# Designing a helical minibinder for adenosylcobinamide kinase

The target is adenosylcobinamide kinase from Bacillota, an enzyme of cobalamin biosynthesis. Its site for this binder combines hydrophobic side chains on loops and strands with nearby charged groups.

Target sequence: MLRLVTGGSGSGKSAFAESLTAASEIRERYYIATMIPWDEECRARIRRHRAMRAGKGFATLEQPLDLDQIQLPAGCAVLLECLSNLTANEYFREDRREPDPVCWGRATEERILAGICRLAECAAEVTVVTDDVFSGGLSYGGETEEYMKVLGNVNRRLAELAGEVTEVVFGIPVCLKKESAERLKKENAERAVSRGEGEQRCAGSEA

Starting binder, 72 residues: SRRRERLEAMLERIERQLREIERLAEERFPDAFEEGGEITAEEYRELTVLAREYRRLKRQFRMVDELYREAG

Predicted starting complex, target first:
Amino acid sequence: MLRLVTGGSGSGKSAFAESLTAASEIRERYYIATMIPWDEECRARIRRHRAMRAGKGFATLEQPLDLDQIQLPAGCAVLLECLSNLTANEYFREDRREPDPVCWGRATEERILAGICRLAECAAEVTVVTDDVFSGGLSYGGETEEYMKVLGNVNRRLAELAGEVTEVVFGIPVCLKKESAERLKKENAERAVSRGEGEQRCAGSEA
Amino acid sequence: SRRRERLEAMLERIERQLREIERLAEERFPDAFEEGGEITAEEYRELTVLAREYRRLKRQFRMVDELYREAG
């Protein structure tokens, strides 16, 4: 099961996503942390949260880049937090070899989606926390603008693949998409056979 | 251009409305924004109404923003 949880800063999306994973019958739980700390206060906060999550049965893996390199036990539950940090880390990585921002952005989208799809094939449950791409009007940076397009595209493509999509607003979870396990399996099988990419289900399921 | 200026003014207006709803939610329901905070069933219903309006305005913002970017 792939679940997507979206919301703005301070929306309560992280607490909601943790509650979904903690309510699971699956006891083998992994928290994939994508944040790169920038100062000692940030590092101290990360240490406190790691200890708190351990008390809730999460094993923490720090993976700011290269999500596809993670090896996890089959049938586990995964909480990935967060997609926006991962996307920024991947787009602005120092070993970038593609000079064209648009081509690099598309390559970045593919790498991230492949990593998440690989997790979803091995884990029984994957919950991904992401930020809502909400521009306050004009973007001022060429690469910053391209990064935001990449995050928006990844969010949209994941929402098409996910069996559940929830937006959290003011601490209120709002269900945008919920599919039966049987229907999701049928749709995934049909997509795999056809190799078709213009997935129409998300276009018709907007709340 | 004149069209682009109108679209920008619409974006600014919608953004102000979004911020006003954020402020109202934080002011009237501070416990909903605190870790471990508790809210009543009535407060939950009121927040749900605000969340729906907030989501409606975000949708409107996205539509206008798309037109604005196409006009640029």

The binder consists of two helices joined by a loop. Its Ile21, Glu22, Ala25, Phe33, Leu50 and Tyr54 surround target Phe170, while helix 2 also covers the target's strand residues Val169, Ile172 and Val174. Binder Leu18 and Phe61 meet target Phe134 on another loop, and basic residues of helix 2 pair with target Asp132 and Glu167.

Every statement about binding here rests on a calculation, with neither structures nor outcomes measured. Each variant is made from, and compared with, the best design so far, called the incumbent.

## The loops carrying target Phe134 and Phe170

Phe61Trp + Arg62Gly, in helix 2, is predicted to be neutral. Trp61 keeps the contact with target Phe134 but not Gly136, and glycine gives up the salt bridge to target Asp132. That bridge may be dispensable, although the edits could offset each other. The starting design remains the incumbent.

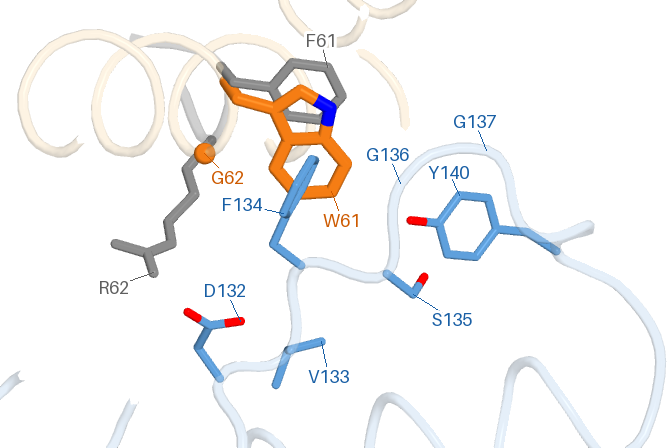
Phe61Trp + Arg62Gly beside target Asp132, Phe134 and Gly136, with old side chains gray, new ones orange and target residues blue. Each close-up shows one of several predicted models, with close polar atoms joined by dashes; a bond that most other predictions lack is treated as absent in the text.

Phe33Gln, in the binder's loop, is favored by the calculation and is carried forward. Both side chains rest against target Phe170, so the contacts do not explain the gain. A polar amide might simply suit this loop better than an aromatic ring.

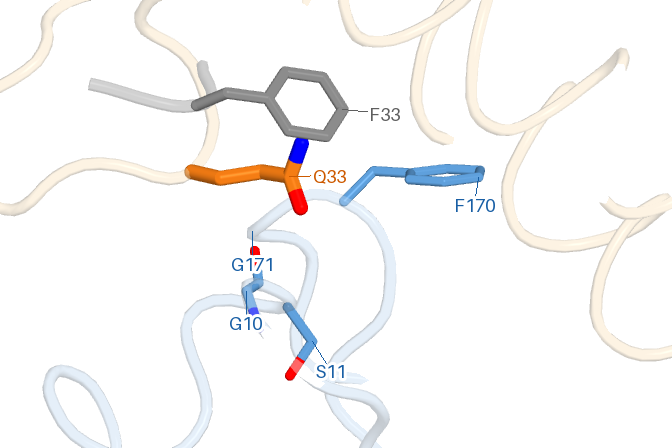
Phe33Gln near target Phe170 and Gly171.

Glu8Pro + Phe61Ser is predicted to destabilize the complex severely. In the incumbent, Glu8 of helix 1 touches target Leu138, and Phe61 lies against target Phe134 and Ser135. The variant cannot be placed reliably, so its contacts are unknown. Proline may disrupt the helix and serine removes a broad hydrophobic surface; either could be responsible.

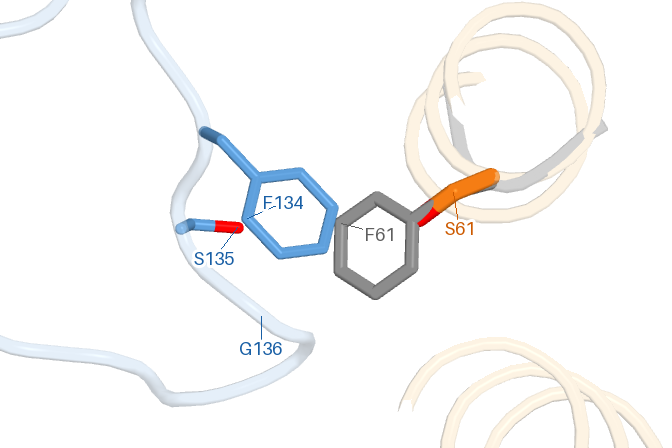
Phe61Ser with target Phe134, Ser135 and Gly136.

With Glu22Ser + Asp65Ser, predicted affinity is essentially unchanged, and neither edit is kept. Glu22 in helix 1 leans on target Phe170, which the shorter serine only grazes. Position 65 in helix 2 has no lasting contact either way. Binder Arg62 loses its bridge to target Asp132, again suggesting that this pairing contributes little.

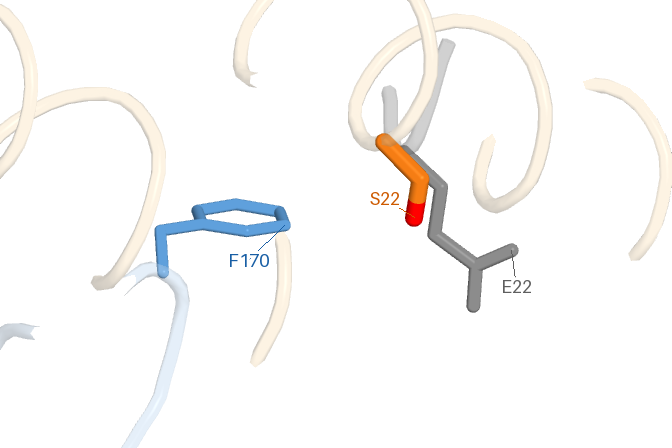
Glu22Ser next to target Phe170.

## Hydrophobic surfaces and their polar borders

Ala51Val + Arg62Tyr, in helix 2, is predicted to stabilize the complex and becomes the incumbent. Alanine reaches only target Val169, whereas valine also meets Phe170 and Ile172, plausibly filling a hydrophobic gap. Tyr62 trades the salt bridge for contact with target Val133 and a hydrogen bond to its backbone. The share of each edit is unknown.

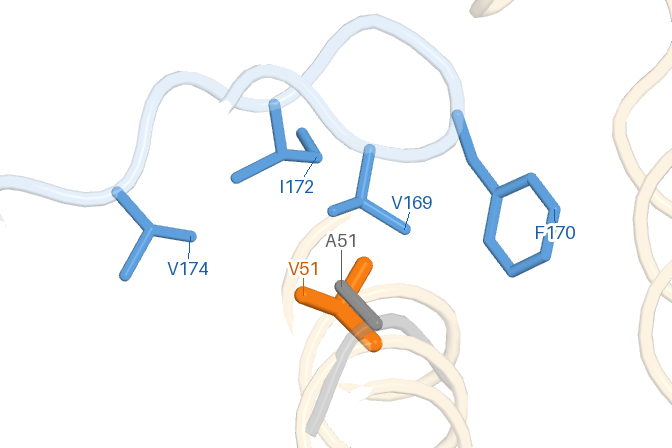
Ala51Val among target Val169, Phe170 and Ile172.

For Glu15Ile + Leu18Met, in helix 1, predicted affinity increases, and both edits are retained. Glu15 only skims target Phe134 and Gly137, but isoleucine settles against Phe134 and Leu138, a nonpolar surface that probably suits it better than a carboxylate. Met18 contacts target Phe134 as leucine does.

New interactions also appear elsewhere: binder Arg4 forms a salt bridge with target Glu145, binder Glu8 meets target Tyr140, and binder Arg19 hydrogen bonds to the backbone of target Phe134. Together the edits may seat the whole helix better.

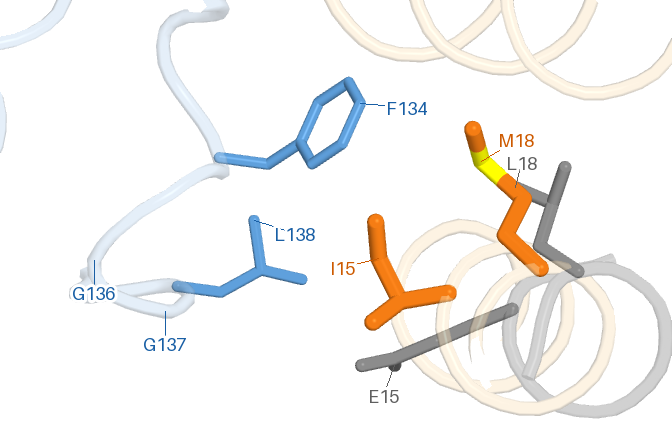
Glu15Ile + Leu18Met facing target Phe134 and Leu138.

Glu8Phe + Tyr62Trp is disfavored by the calculation. Phe8 touches target Leu138 in place of Tyr140, losing a backbone hydrogen bond. Trp62 still covers target Val133 and Phe134 but lacks the hydrogen bonds that tyrosine now makes to Asp132 and the Val133 backbone. The salt bridge from binder Arg4 also disappears. Extra aromatic surface apparently does not repay these polar losses.

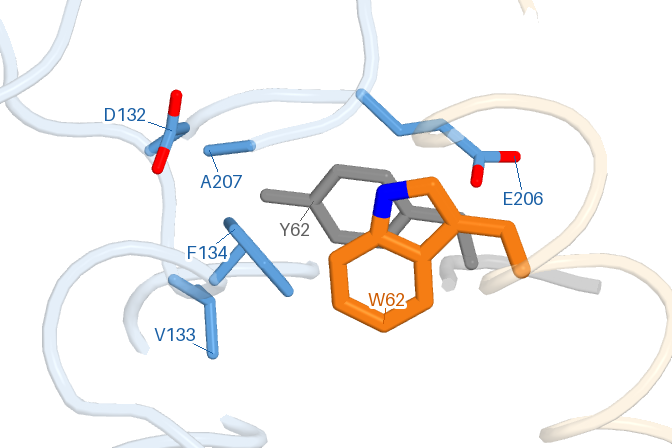
Tyr62Trp with target Asp132, Val133 and Phe134.

## The cradle for target Phe170 and the face of helix 1

Ile21Trp, in helix 1, is predicted to be deleterious. Isoleucine sits against target Phe170, while the much larger tryptophan hardly reaches it. Because this edit stands alone, the loss belongs to position 21, where a rigid indole probably cannot fit the space that isoleucine occupies.

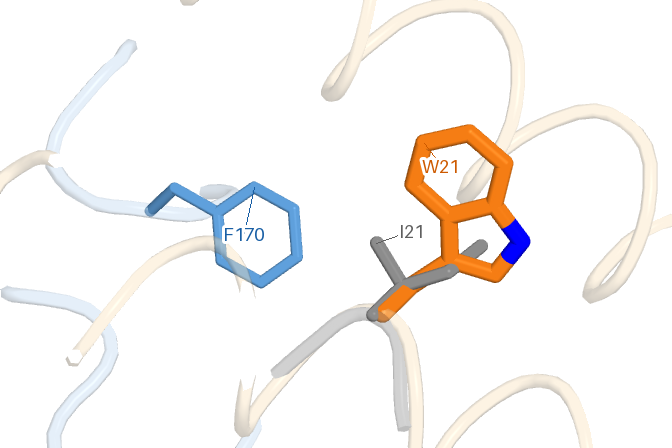
Ile21Trp beside target Phe170.

With Ala25Tyr + Val51Tyr, predicted affinity is far lower. Position 25 in helix 1 still touches target Phe170, but Tyr51 exchanges that residue for target Val174. Binder Glu22 and Gln33 also lose Phe170, and binder Tyr44 loses target Ile172. The pattern suggests that one or both rings overfill the cradle and push its walls away from the target.

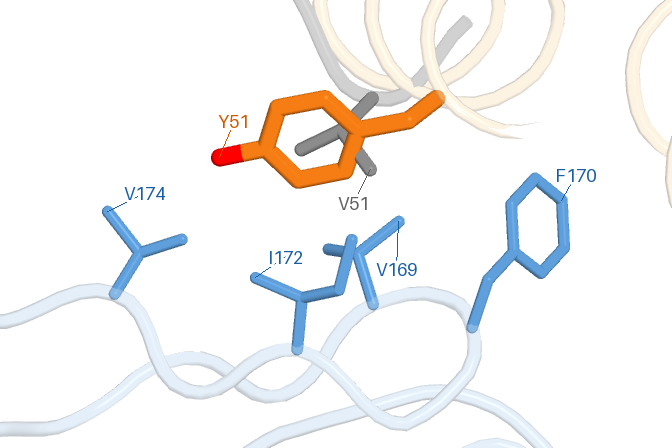
Val51Tyr with target Val169, Phe170, Ile172 and Val174.

Leu11Ile, in helix 1, makes no appreciable difference to predicted affinity and is not adopted. Isoleucine turns leucine's glancing approach to target Leu138 and Tyr140 into firmer contact. Closer packing in a model does not necessarily improve the design.

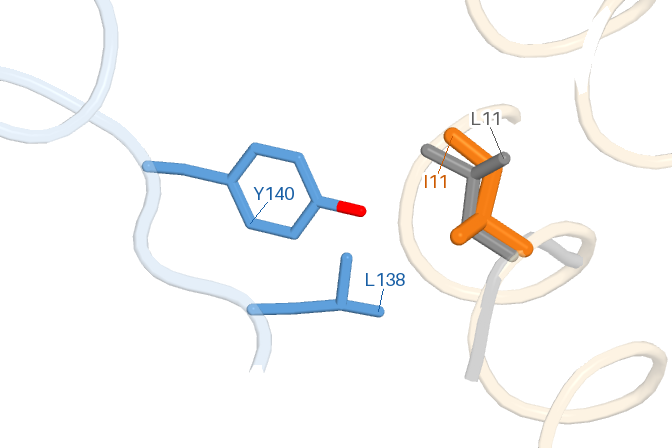
Leu11Ile near target Leu138 and Tyr140.

Glu22Val is predicted to destabilize the complex. Valine maintains contact with target Phe170, yet binder Arg19 loses its hydrogen bond and binder Glu35 its salt bridge to target Lys56. Since serine is tolerated here in an earlier pair, loss of charge alone is an unlikely cause. Valine's branching close to the backbone may instead disturb the helix or its placement.

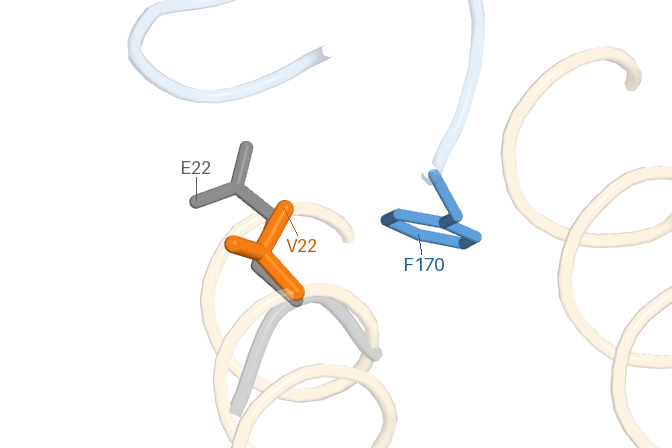
Glu22Val against target Phe170.

## Aromatic positions in helix 2 and the connecting loop

For Tyr62Phe + Tyr68Leu, predicted affinity decreases. Without its hydroxyl, residue 62 loses the hydrogen bonds to target Asp132 and Val133, and its ring only brushes that loop. Tyr68, near the end of helix 2, contacts target Tyr140 and hydrogen bonds to Glu145, while leucine does neither. Both edits remove polar anchoring, so the cost cannot be assigned to one.

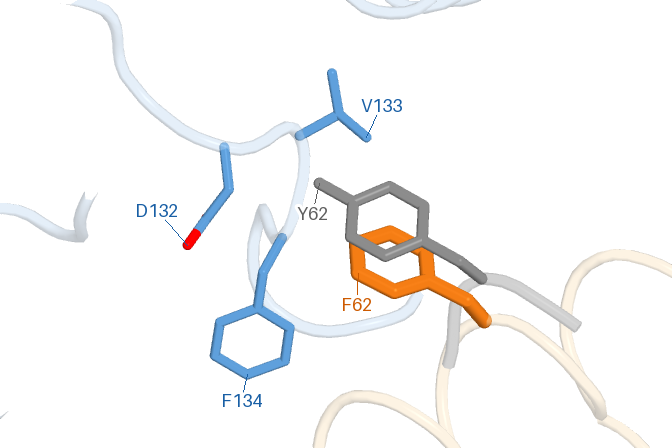
Tyr62Phe alongside target Asp132, Val133 and Phe134.

Glu12Lys + Phe61Tyr is disfavored by the calculation. Lys12 in helix 1 moves closer to target Leu138. Phe61 spans target Val133, Phe134 and Leu138, but tyrosine retains only Phe134, and binder Lys58 loses packing against target Phe134 and Glu167. A hydroxyl may be awkward in this nonpolar niche, though the charge reversal at position 12 could also contribute.

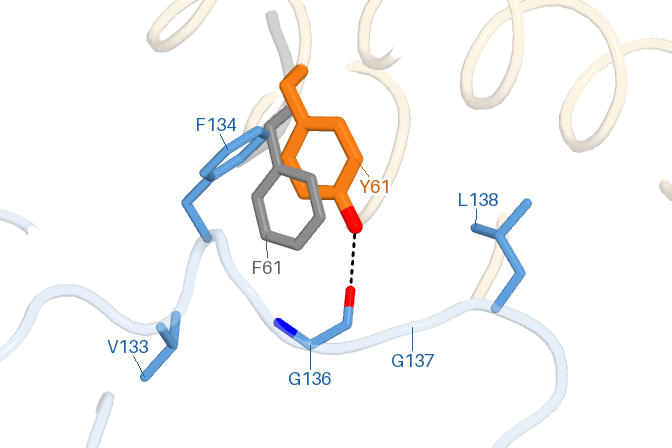
Phe61Tyr among target Val133, Phe134 and Leu138.

Gln33Phe, which restores the original loop residue, is predicted to be neutral, so glutamine stays. Contact with target Phe170 persists with either side chain. Glutamine's earlier advantage seems to depend on the rest of the binder, which has since changed.

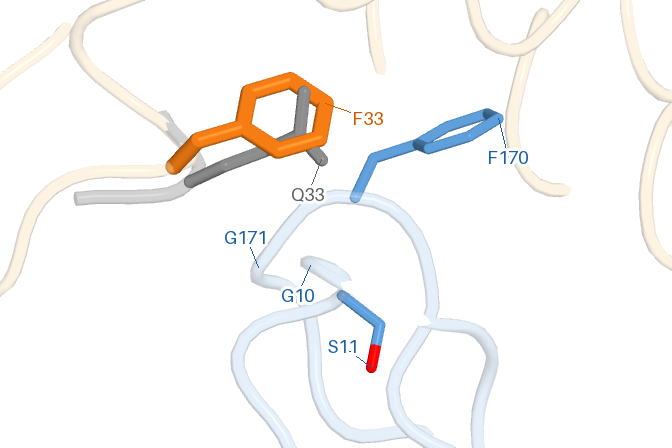
Gln33Phe near target Phe170 and Gly171.

## The target's acidic groups and the Leu138 edge

Ile15Tyr + Tyr68Arg leaves predicted affinity about level, and the incumbent stands. Tyr15 covers target Phe134 and Leu138 as isoleucine does. Arg68 keeps contact with target Tyr140 and replaces the hydrogen bond to Glu145 with a salt bridge. Quite different side chains can apparently serve when they engage the same partners.

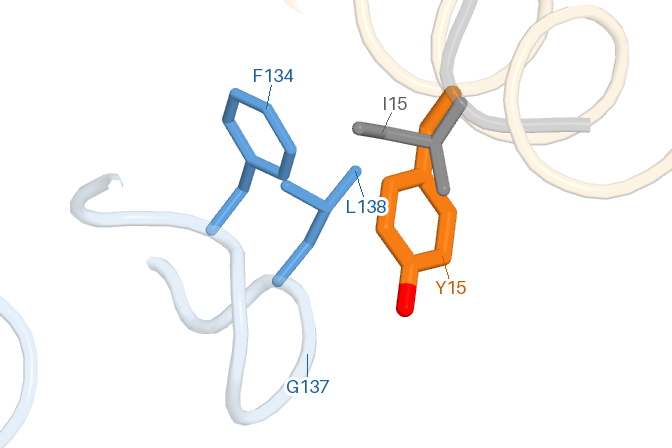
Ile15Tyr facing target Phe134 and Leu138.

Arg4Trp + Tyr68Leu is predicted to be deleterious. Arg4, early in helix 1, and Tyr68 both engage target Glu145, and neither replacement holds any steady contact. Binder Glu8 also slips from target Tyr140. Both variants containing Leu68 are disfavored, which suggests a need for a polar partner to Glu145, although neither isolates that edit.

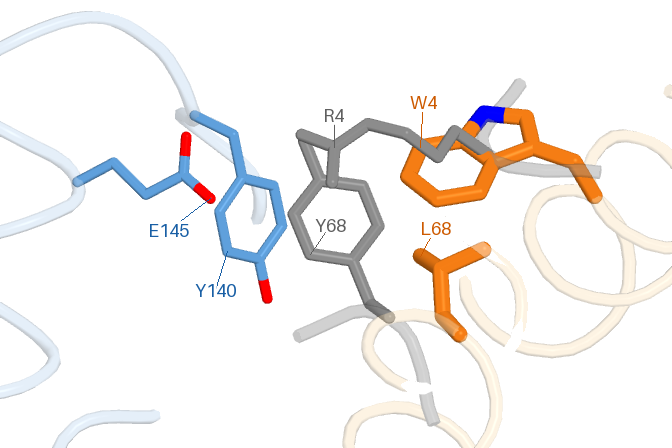
Arg4Trp + Tyr68Leu with target Tyr140 and Glu145.

With Ile15Tyr + Arg55Met, predicted affinity is lower. Met55 in helix 2 preserves arginine's packing across target Glu167, Val169 and Val174 but cannot form its salt bridge to Glu167. The earlier tolerance of Tyr15 points toward this lost charge. Here, however, Tyr15 also shifts from target Leu138 to Gly136, and binder Arg4, Glu8 and Arg19 lose interactions, so the attribution is tentative.

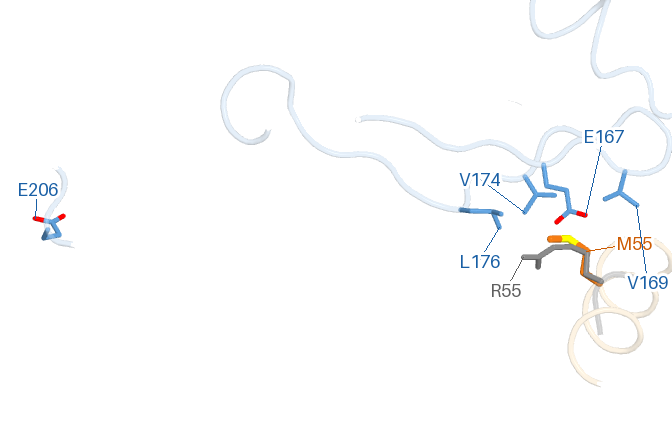
Arg55Met over target Glu167, Val169 and Val174.

Glu12Gln is neither favored nor disfavored by the calculation, and it is not kept. Glutamine rests on target Leu138, where glutamate only approaches Leu138 and Tyr140. The negative charge at this position therefore seems unnecessary.

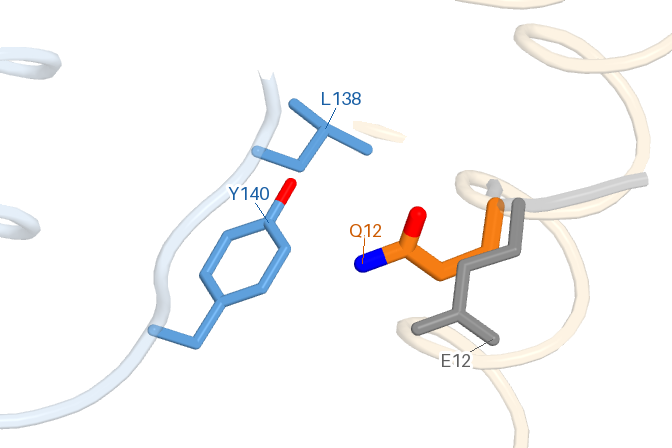
Glu12Gln beside target Leu138 and Tyr140.

## The interface as a whole

The best design carries Glu15Ile + Leu18Met + Phe33Gln + Ala51Val + Arg62Tyr. Its predicted affinity is far higher than that of the starting binder, and its interface is modelled with confidence.

Final sequence: SRRRERLEAMLERIIRQMREIERLAEERFPDAQEEGGEITAEEYRELTVLVREYRRLKRQFYMVDELYREAG

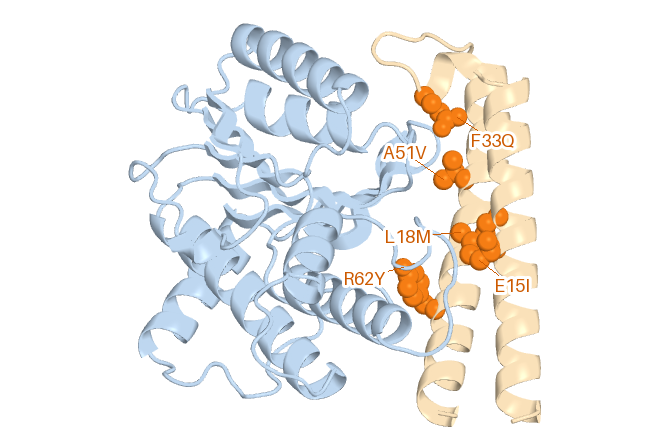
The final complex, with the target pale blue, the binder pale orange and side chains that differ from the start as orange spheres.

Around target Phe170 and the adjoining strands, the predictions favor a closely fitted hydrophobic cradle. Binder Ile21, a small Ala25 and a medium-sized Val51 line it, together with Tyr44, Leu47, Leu50 and Tyr54. At target Phe134 and Leu138, they favor nonpolar surface from binder Ile15, Met18 and Phe61, with Tyr62 supplying both a ring and hydrogen bonds to the neighboring loop residues.

The target's acidic groups are best served, in these models, by complementary partners: binder Arg55 and Lys58 at target Glu167, Lys58 also at target Asp132, and binder Arg4 with tyrosine or arginine at position 68 at target Glu145. Binder positions 11, 12 and 33 allow some variation.

The predictions argue against tryptophan at binder position 21 and valine at 22. Less certainly, because the evidence comes from paired edits, they argue against large rings at 25 and 51, proline within helix 1, serine or tyrosine at 61, and hydrophobic replacements that remove the polar interactions of Arg4, Glu8, Arg55, Tyr62 or Tyr68.